# Reading a Nanobody Interface on a PqqD Family Protein

## The starting design

The target is a PqqD family protein from an Oscillospiraceae bacterium, and the sequence shown may be one domain of it. The binder is a nanobody, a single antibody domain that reaches its target mainly through three loops, CDR1, CDR2 and CDR3. Structures and outcomes alike are computed, not measured: treat every effect here as likely but unverified.

Target sequence: MKLKYNFVMNKVADKTVAVAVGDDLANFGGFIKMNDTGAFIFGLLKKDITKEEIINAVMNEYEGVTKPEAEASVSEFLDQLKQSDVIE

Starting nanobody: QVQLVESGGGLVQAGGSLRLSCAASGSTFSIDLYGWYRQAPGKERELVAAILVSSGSTYYADSVKGRFTISRDNAKNTVYLQMNSLKPEDTAVYYCAAVLEDDILGYWGQGTQVTVSS

Predicted structure:
């Protein structure tokens, strides 16, 4: 799975906002707000990646996160992105 | 549902000033972040300034730091962009943006044209 569009990301305090660039803005006119964990996952989705690889990357980046917790958090964020039609 | 209406755009000479307003209406109670974006013909839409409602923390693009100020009226659902020392490079359509606390997708206004002549 990967992002359908190319995005530019800007950090605003503890939030990150993303807007599609180039011709992709005509196809996706919304912008996306996310927290730091979401921004980490979003960055991984710039390349084709599996859900399991994302879960492992989250566990490696964040101390004290169990696999069930990472799986739940990753699944919730990916579902939000799918609902927003921004991943393949 | 939230609606955003920008105003205050227009034609101004280089070195001049404009103040943009963005009035939010509808279910505005949970707006978490306001932003101002701009897009010039043939260029990418870029974040110019943003403000978090909860903390008042602000962001400015490097190209506008020291010249532009974002602010919010506490008594109104209105955000402002004060634009000083305007340059021809600031010519663009300016879009107000807002996102709710519990959503990841934001809302855009229809935009207001700012034209800075040399």
């Amino acid at each position: 799975m990967k992002l359908k569009y190319n995005f530019v990301m800007n950090k605003v305090a503890d939030k990150t906002v993303a807007v599609a660039v180039g011709d992709d803005l005509a196809n996706f006119g919304g912008f996306i707000k996310m927290n730091d964990t979401g921004a980490f996952i979003f960055g991984l989705l710039k390349k084709d990646i599996t859900k399991e690889e994302i879960i492992n990357a989250v566990m490696n980046e964040y101390e004290g996160v169990t696999k069930p917790e990472a799986e739940a958090s990753v699944s919730e964020f990916l579902d939000q992105l799918k609902q927003s039609d921004v991943i393949e | 549902q939230v609606q955003l209406v920008e105003s205050g755009g227009g034609l101004v000479q280089a070195g001049g000033s404009l103040r943009l307003s963005c009035a939010a209406s509808g279910s505005t109670f949970s707006i978490d972040l306001y932003g101002w974006y701009r897009q010039a013909p043939g260029k990418e839409r870029e974040l110019v300034a943003a403000i978090l409602v909860s903390s008042g923390s602000t962001y400015y693009a490097d190209s506008v730091k020291g010249r532009f100020t974002i602010s919010r009226d506490n008594a109104k659902n209105t955000v402002y962009l004060q634009m000083n020392s305007l340059k021809p490079e600031d010519t663009a359509v300016y879009y107000c943006a807002a996102v709710l606390e519990d959503d990841i997708l934001g809302y855009w206004g229809q935009g207001t044209q700012v034209t800075v002549s040399s």

Numbering simply runs along each chain, so it differs from the usual antibody schemes.

In the starting model, the binder's CDR3 lies along a target strand. Ile104 and Gly106 of the binder pair backbone to backbone with the target's Lys33 and Phe31. The Ile104 side chain rests on the target's Ile32 and Gln80, while Leu105 sits against Phe28 and Ser84. Ala97 and Val99 cover the target's Phe31.

From CDR1, the binder's Asp32 forms a salt bridge with the target's Lys33, and Leu33 nestles against Val12 and Val17. From CDR2, Ala50 and Tyr59 meet Val12, and Tyr59 also hydrogen-bonds to Asn10. The framework joins in: Tyr37, Glu44, Arg45, Leu47 and Trp108 all touch the target. This design is the first reference, and each candidate is compared with the reference of its moment.

## A97Y

The first candidate carries one substitution in CDR3, replacing a very small side chain with a large aromatic one. Its predicted binding is weaker, so the reference stays. In the reference, the binder's Ala97 lies against the target's Phe31. The model finds no placement for Tyr97 that can be trusted, so its new contacts are unknown. A plausible reading is that the added bulk is hard to fit at this spot.

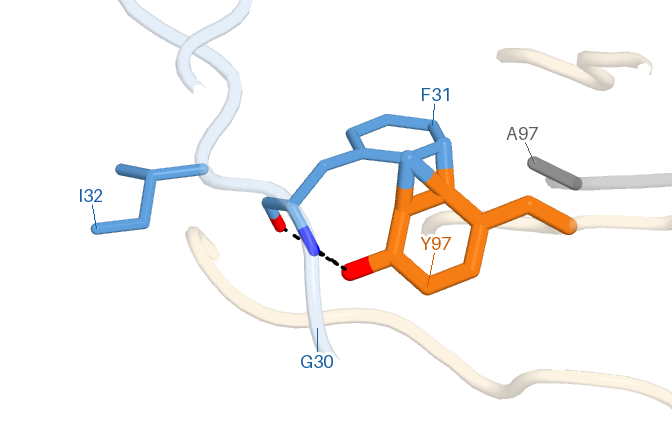
Close-up of A97Y, with the old side chain in gray, the new one in orange and the target's Gly30, Phe31 and Ile32 in blue. Dashes in these pictures mark polar contacts in a single prediction; only those that persist from model to model count as bonds in the text.

## L52F + L105S

Here a CDR2 leucine becomes phenylalanine and a CDR3 leucine becomes serine. Together they are predicted to diminish binding, and the reference holds. Leu52 of the binder only grazes the target around Val12 to Lys15, whereas Leu105 sits firmly against Phe28 and Ser84. Neither new side chain is placed reliably. Serine is small and polar, which probably suits the greasy Phe28 poorly, but the pair cannot be split into separate effects.

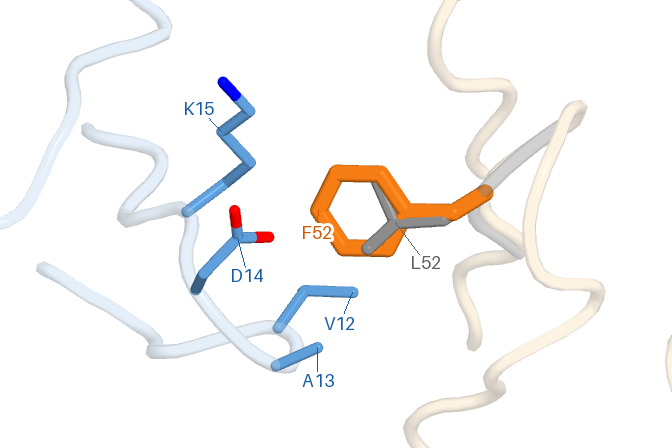
Close-up of L52F, laid onto the earlier design's pose, with the target's Val12, Ala13, Asp14 and Lys15.

## S57P + A98V

This candidate puts a proline in CDR2 and a slightly larger aliphatic residue in CDR3. Predicted binding is weaker, and the reference is unchanged. Ser57 of the binder merely brushes the target's Ala13, and Pro57 has no lasting contact. Position 98 grazes Phe31 with either side chain. The visible losses are elsewhere: Leu33 no longer packs against Val12, and Tyr59 gives up both Val12 and its hydrogen bond to Asn10. Proline's rigidity may disturb CDR2, though the pairing leaves this open.

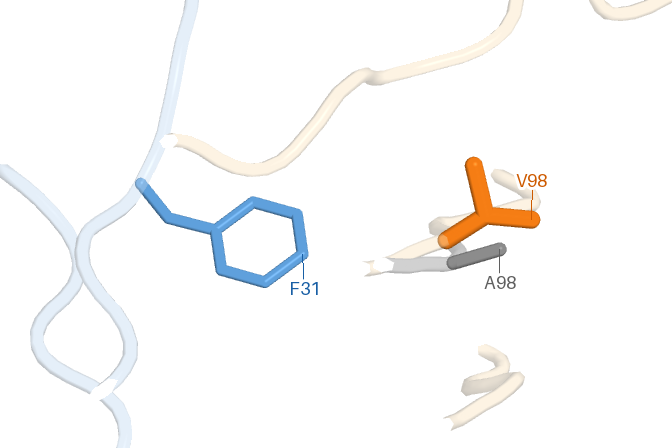
Close-up of A98V, with the target's Phe31.

## D103N

A single CDR3 substitution swaps a negative side chain for a neutral one of nearly the same size. Predicted binding is essentially unchanged, and the reference stays in place. The binder's Asp103 has only a light touch on the target's Lys33. With Asn103, the binder's backbone at this position hydrogen-bonds to Lys33. That extra bond brings no predicted gain, perhaps because the loss of negative charge near a lysine offsets it.

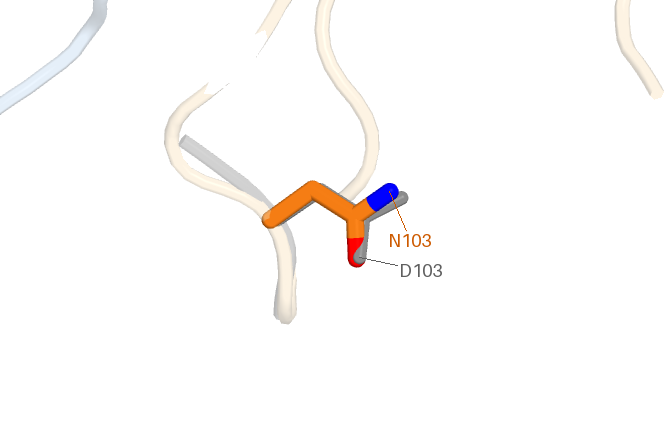
Close-up of D103N, where no target residue is close enough to be drawn.

## L33Y

In CDR1, an aliphatic side chain gives way to a larger aromatic one. The substitution is predicted to boost binding, and this candidate becomes the new reference. Leu33 of the binder covers the target's Val12 and Val17; Tyr33 keeps both and adds Phe31 and Lys33. There is some cost and reshuffling: Tyr59 loses its hydrogen bond to Asn10, and the Trp108 side chain moves its bond from the backbone of Gly29 to that of Gly30. The broader surface of tyrosine likely explains the improvement.

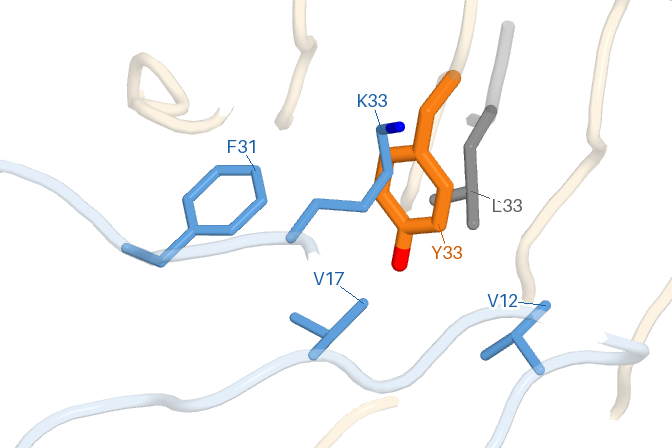
Close-up of L33Y, with the target's Val12, Val17, Phe31 and Lys33.

## D32E

Next door in CDR1, the acid is kept but lengthened. Predicted binding is weaker, and the Tyr33 design remains the reference. On paper the contacts look richer. Asp32 of the binder has a salt bridge with the target's Lys33, while Glu32 reaches both Lys15 and Lys33. The backbone of Glu101 also gains a hydrogen bond to Lys33, and Leu105 gains packing on Gly30. Against that, Tyr33 no longer packs on Lys33. These contacts do not readily account for the result, a reminder that a longer list is not always a better interface.

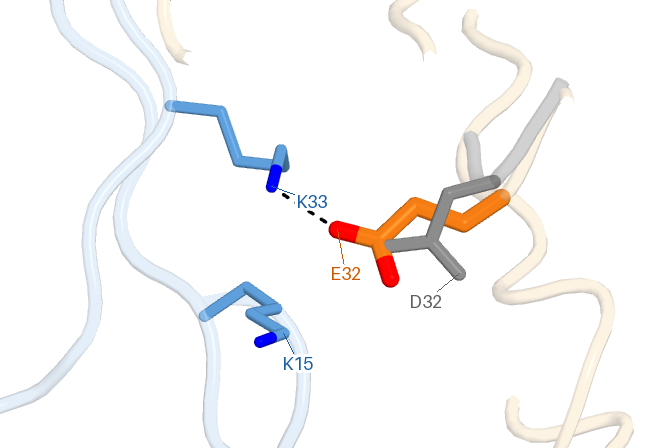
Close-up of D32E, with the target's Lys15 and Lys33.

## D103E + Y107K

Two CDR3 substitutions arrive together: one lengthens an acid, the other replaces an aromatic residue with a positively charged one. Predicted binding is stronger, and the candidate becomes the reference. Yet the contacts hardly move. Position 103 of the binder still just grazes the target's Lys33, and position 107 still just grazes Phe31. The model gives no clear local reason, and nothing here shows which substitution helps.

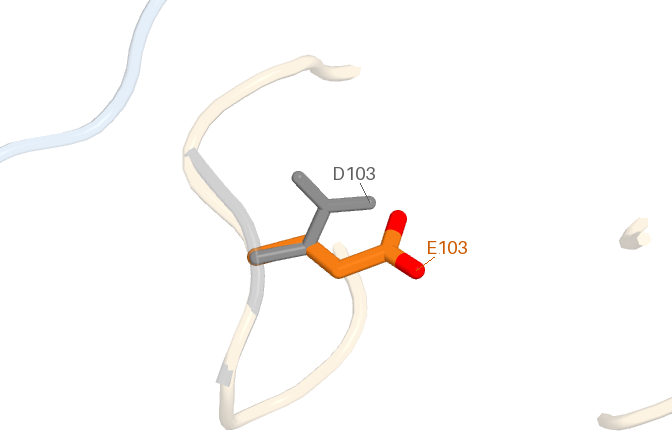
Close-up of D103E, where no target residue is close enough to be drawn.

## D32Y + A50G

This candidate replaces the CDR1 acid with an aromatic residue and trims a CDR2 alanine to glycine. Predicted binding is far weaker, so the reference does not move. The binder's Asp32 provides the salt bridge to the target's Lys33, and Ala50 rests on Val12. Neither replacement has a dependable position in the model. Tyrosine cannot supply the negative charge that faces Lys33, a likely part of the damage, but the share due to glycine is unknown.

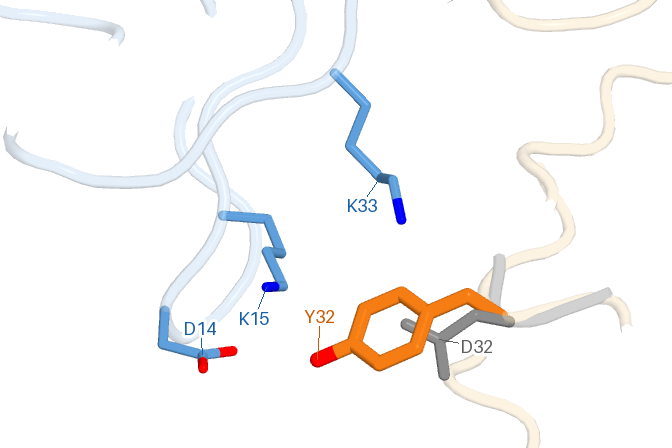
Close-up of D32Y, laid onto the earlier design's pose, with the target's Asp14, Lys15 and Lys33.

## D102R

A lone CDR3 substitution turns a negative side chain into a longer, positive one. It is predicted to boost binding, and the candidate is the new reference. The binder's Asp102 skims the target's Gln80, and Arg102 does the same. The reversal of charge is the obvious chemical change, but the contacts do not show how it would help.

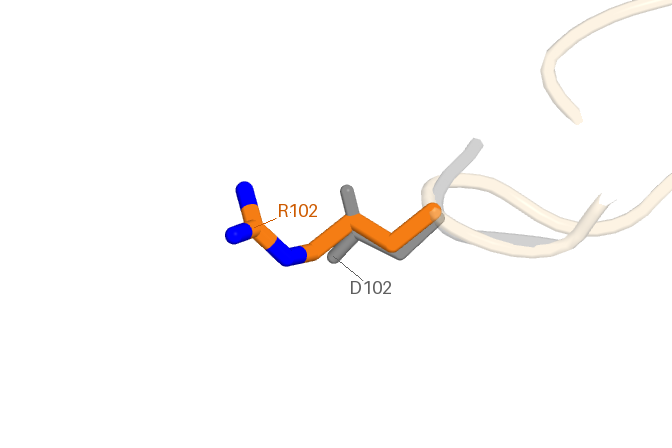
Close-up of D102R, where no target residue is close enough to be drawn.

## Y33W + I104V

One substitution enlarges the CDR1 aromatic; the other shortens a CDR3 aliphatic side chain. Predicted binding is far weaker, and the reference stands. Trp33 of the binder keeps the target's Val17, Phe31 and Lys33 but loses Val12. Val104 keeps its backbone pairing with Lys33 and its packing on Gln80, while Ile32 and Leu81 are given up. Leu52 also loses Val12 and Lys15, and Trp108 loses its bond to the Gly30 backbone. The smaller valine probably fills its site less well, although both substitutions may contribute.

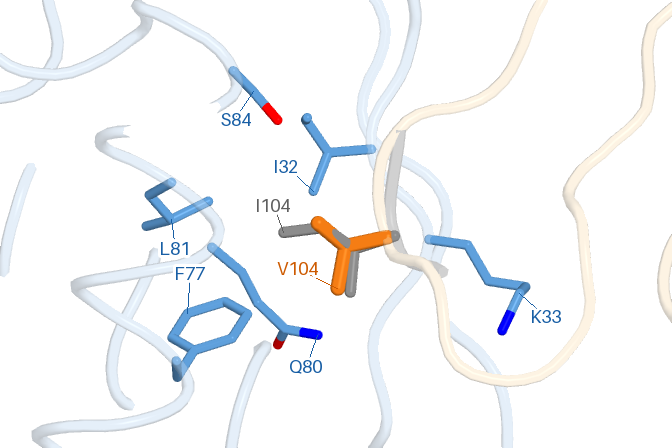
Close-up of I104V, with the target's Ile32, Lys33, Phe77, Gln80, Leu81 and Ser84.

## A98V + I104N

Val98 returns, now beside a polar residue at position 104. The pair is predicted to diminish binding severely, and the reference is kept. Val98 of the binder grazes the target's Phe31 just as Ala98 does. Asn104 retains the backbone pairing with Lys33 and gains a hydrogen bond to Gln80, but loses the packing on Ile32, Gln80 and Leu81. Trp108 also lets go of Leu25. One hydrogen bond seems a poor trade for that greasy contact, with the caveat that two residues change.

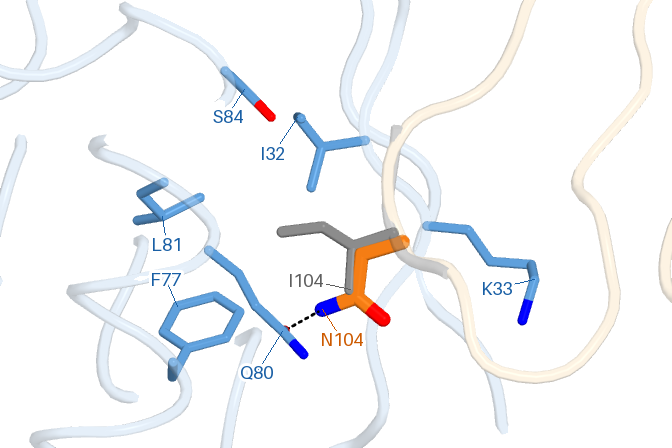
Close-up of I104N, with the target's Ile32, Lys33, Phe77, Gln80, Leu81 and Ser84.

## I104G

Now position 104 changes alone, and the side chain is removed altogether. Predicted binding is far weaker, and the reference remains. The binder's Ile104 packs on the target's Ile32, Gln80 and Leu81 while its backbone pairs with Lys33. The model cannot place Gly104 with any assurance. Because this substitution stands by itself, the loss can be tied to the missing isoleucine side chain, most likely through its greasy bulk.

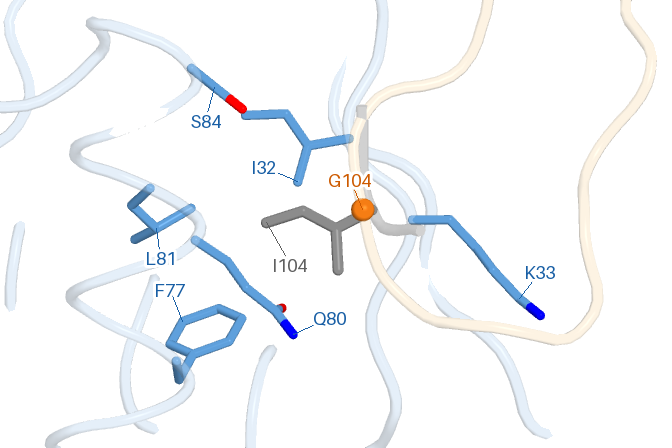
Close-up of I104G, with the target's Ile32, Lys33, Phe77, Gln80, Leu81 and Ser84.

## A50K + I104H

A long, charged residue enters CDR2 and an aromatic, more polar one enters CDR3. Predicted binding falls a long way, and the reference is retained. Ala50 of the binder sits on the target's Val12, and Ile104 on Ile32, Gln80 and Leu81. Both replacements are left without a credible position. Each puts a more polar side chain against mostly greasy neighbors, which may be the trouble, but their effects are not separated.

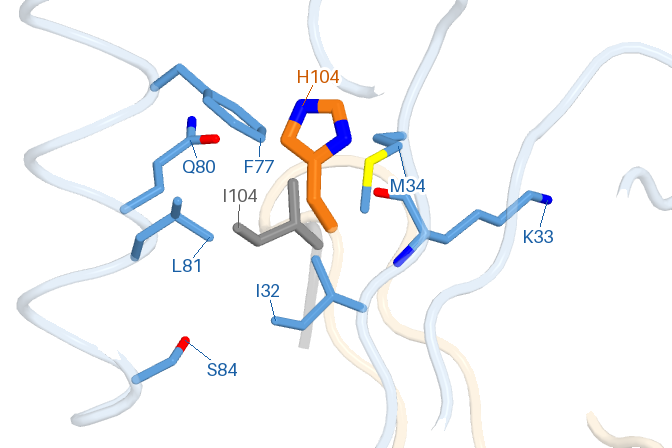
Close-up of I104H, with the target's Ile32, Lys33, Met34, Phe77, Gln80, Leu81 and Ser84.

## Y33S

The CDR1 tyrosine shrinks to serine, with nothing else altered. The candidate's predicted binding is far weaker, and the reference carries on. Tyr33 of the binder spans the target's Val12, Val17, Phe31 and Lys33. Ser33 has no well-defined position in the model. Serine is too small to cover the same area, the probable reason for so large a drop.

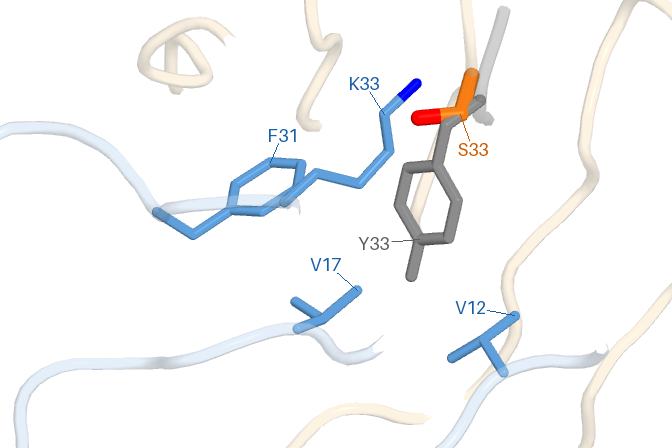
Close-up of Y33S, with the target's Val12, Val17, Phe31 and Lys33.

## Y59L + E103D

A CDR2 aromatic becomes aliphatic, and position 103 returns to its original aspartate. Predicted binding is weaker, leaving the reference as it is. Leu59 of the binder still packs on the target's Val12. The backbone at positions 100, 101 and 103 gains hydrogen bonds to Lys33, but Tyr33 loses its packing on Val12 and Lys33. The lost aromatic packing may outweigh the added bonds; which substitution is responsible stays unresolved.

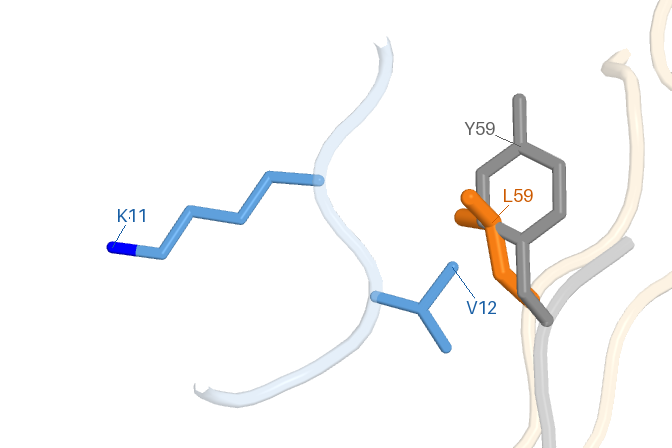
Close-up of Y59L, with the target's Lys11 and Val12.

## L105V

One CDR3 leucine is shortened to valine. The substitution is predicted to diminish binding, and the reference persists. Leu105 of the binder packs on the target's Phe28 and Ser84, whereas Val105 makes only light contact with them and their surroundings. Its neighbor Ile104 also loses Ile32 and Leu81. The smaller side chain probably leaves this part of the interface less well filled.

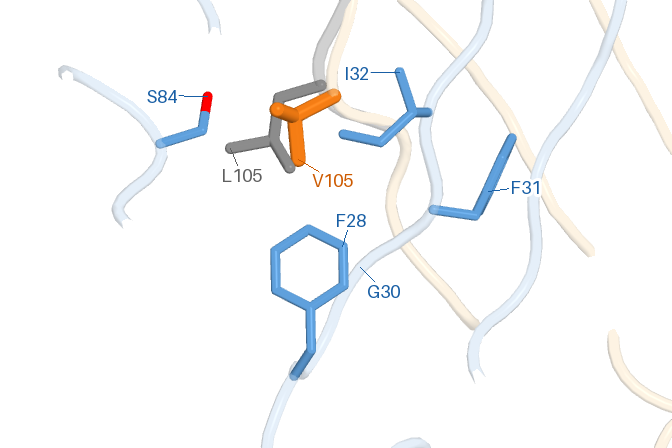
Close-up of L105V, with the target's Phe28, Gly30, Phe31, Ile32 and Ser84.

## L52T + L100G

A CDR2 leucine becomes a smaller, more polar threonine, and a CDR3 leucine becomes glycine. Predicted binding is stronger, and this candidate takes over as the reference. Thr52 of the binder keeps the target's Lys15 but drops Val12. Leu100 has no lasting contact, while the backbone of Gly100 hydrogen-bonds to Lys33, as does that of Glu101. Asp32 adds a salt bridge with Lys15, and Tyr33 loses Lys33. The extra charge pairing could favor the complex, but the two substitutions are not tested apart.

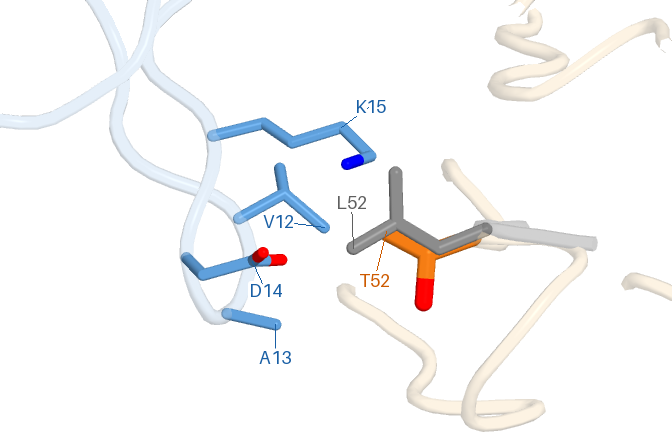
Close-up of L52T, with the target's Val12, Ala13, Asp14 and Lys15.

## A50I + V99Q

The last candidate enlarges the CDR2 alanine and puts a polar side chain at a CDR3 valine. Predicted binding is far weaker, and the reference survives. Ala50 of the binder rests on the target's Val12, and Val99 on Phe31 and Lys33. Neither Ile50 nor Gln99 is positioned convincingly. Extra bulk at 50 and polarity at 99 are both plausible problems, and the pair does not tell them apart.

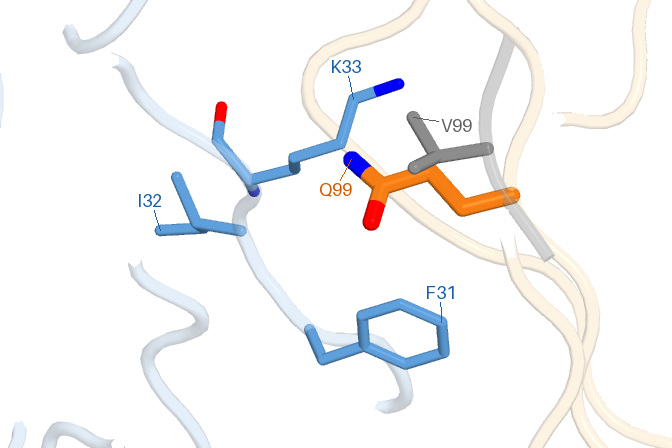
Close-up of V99Q, with the target's Phe31, Ile32 and Lys33.

## The design that remains

The best design overall is the one from L52T + L100G, which also carries L33Y, D103E, Y107K and D102R. Its predicted binding is far stronger than that of the starting nanobody, and its modelled interface is confident.

Final nanobody: QVQLVESGGGLVQAGGSLRLSCAASGSTFSIDYYGWYRQAPGKERELVAAITVSSGSTYYADSVKGRFTISRDNAKNTVYLQMNSLKPEDTAVYYCAAVGEREILGKWGQGTQVTVSS

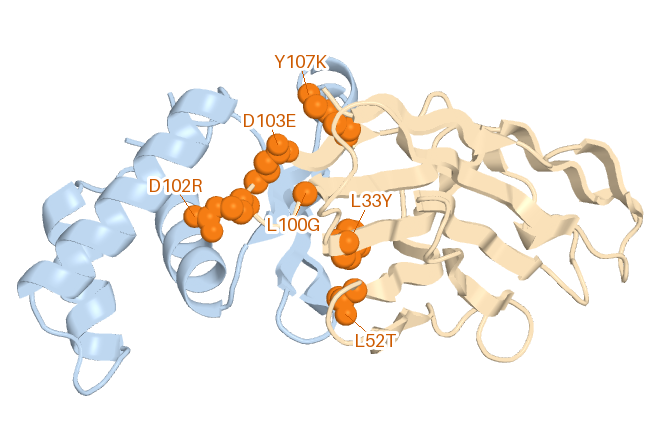
The whole final complex, target in pale blue and binder in pale orange, with side chains that differ from the start as orange spheres.

## What this target wants from a binder

The predictions favor a greasy, well-filled CDR3 contact. Position 104 wants isoleucine, resting on the target's Ile32, Gln80 and Leu81: glycine alone is very costly, and valine, asparagine and histidine all appear in candidates that fall far behind. Backbone pairing with Lys33 survives in two of those, so pairing alone is not enough. Position 105 favors leucine over the shorter valine. Position 97 favors alanine over tyrosine.

In CDR1, position 33 wants a broad aromatic side chain across Val12, Val17 and Phe31. Tyrosine improves on leucine, and serine in its place is very costly; tryptophan is tested only alongside a change at 104. Position 32 favors aspartate, facing Lys33 and, in the final model, Lys15. Glutamate keeps the charge yet is predicted to do worse, so charge is not the whole story.

Small alanine at position 50 looks worth keeping, since glycine, lysine and isoleucine all sit in much weaker candidates, though never alone. Valine at 99 and tyrosine at 59 deserve the same cautious respect.

The edge of the interface is more forgiving. Arginine at 102 is favored on its own, while the gains involving 52, 100, 103 and 107 belong to pairs. Extra hydrogen bonds or salt bridges to the target's lysines are an unreliable guide, because they appear in weaker candidates as well as stronger ones. What to avoid is clearer: shrinking or adding polarity at the greasy center in exchange for a few polar contacts.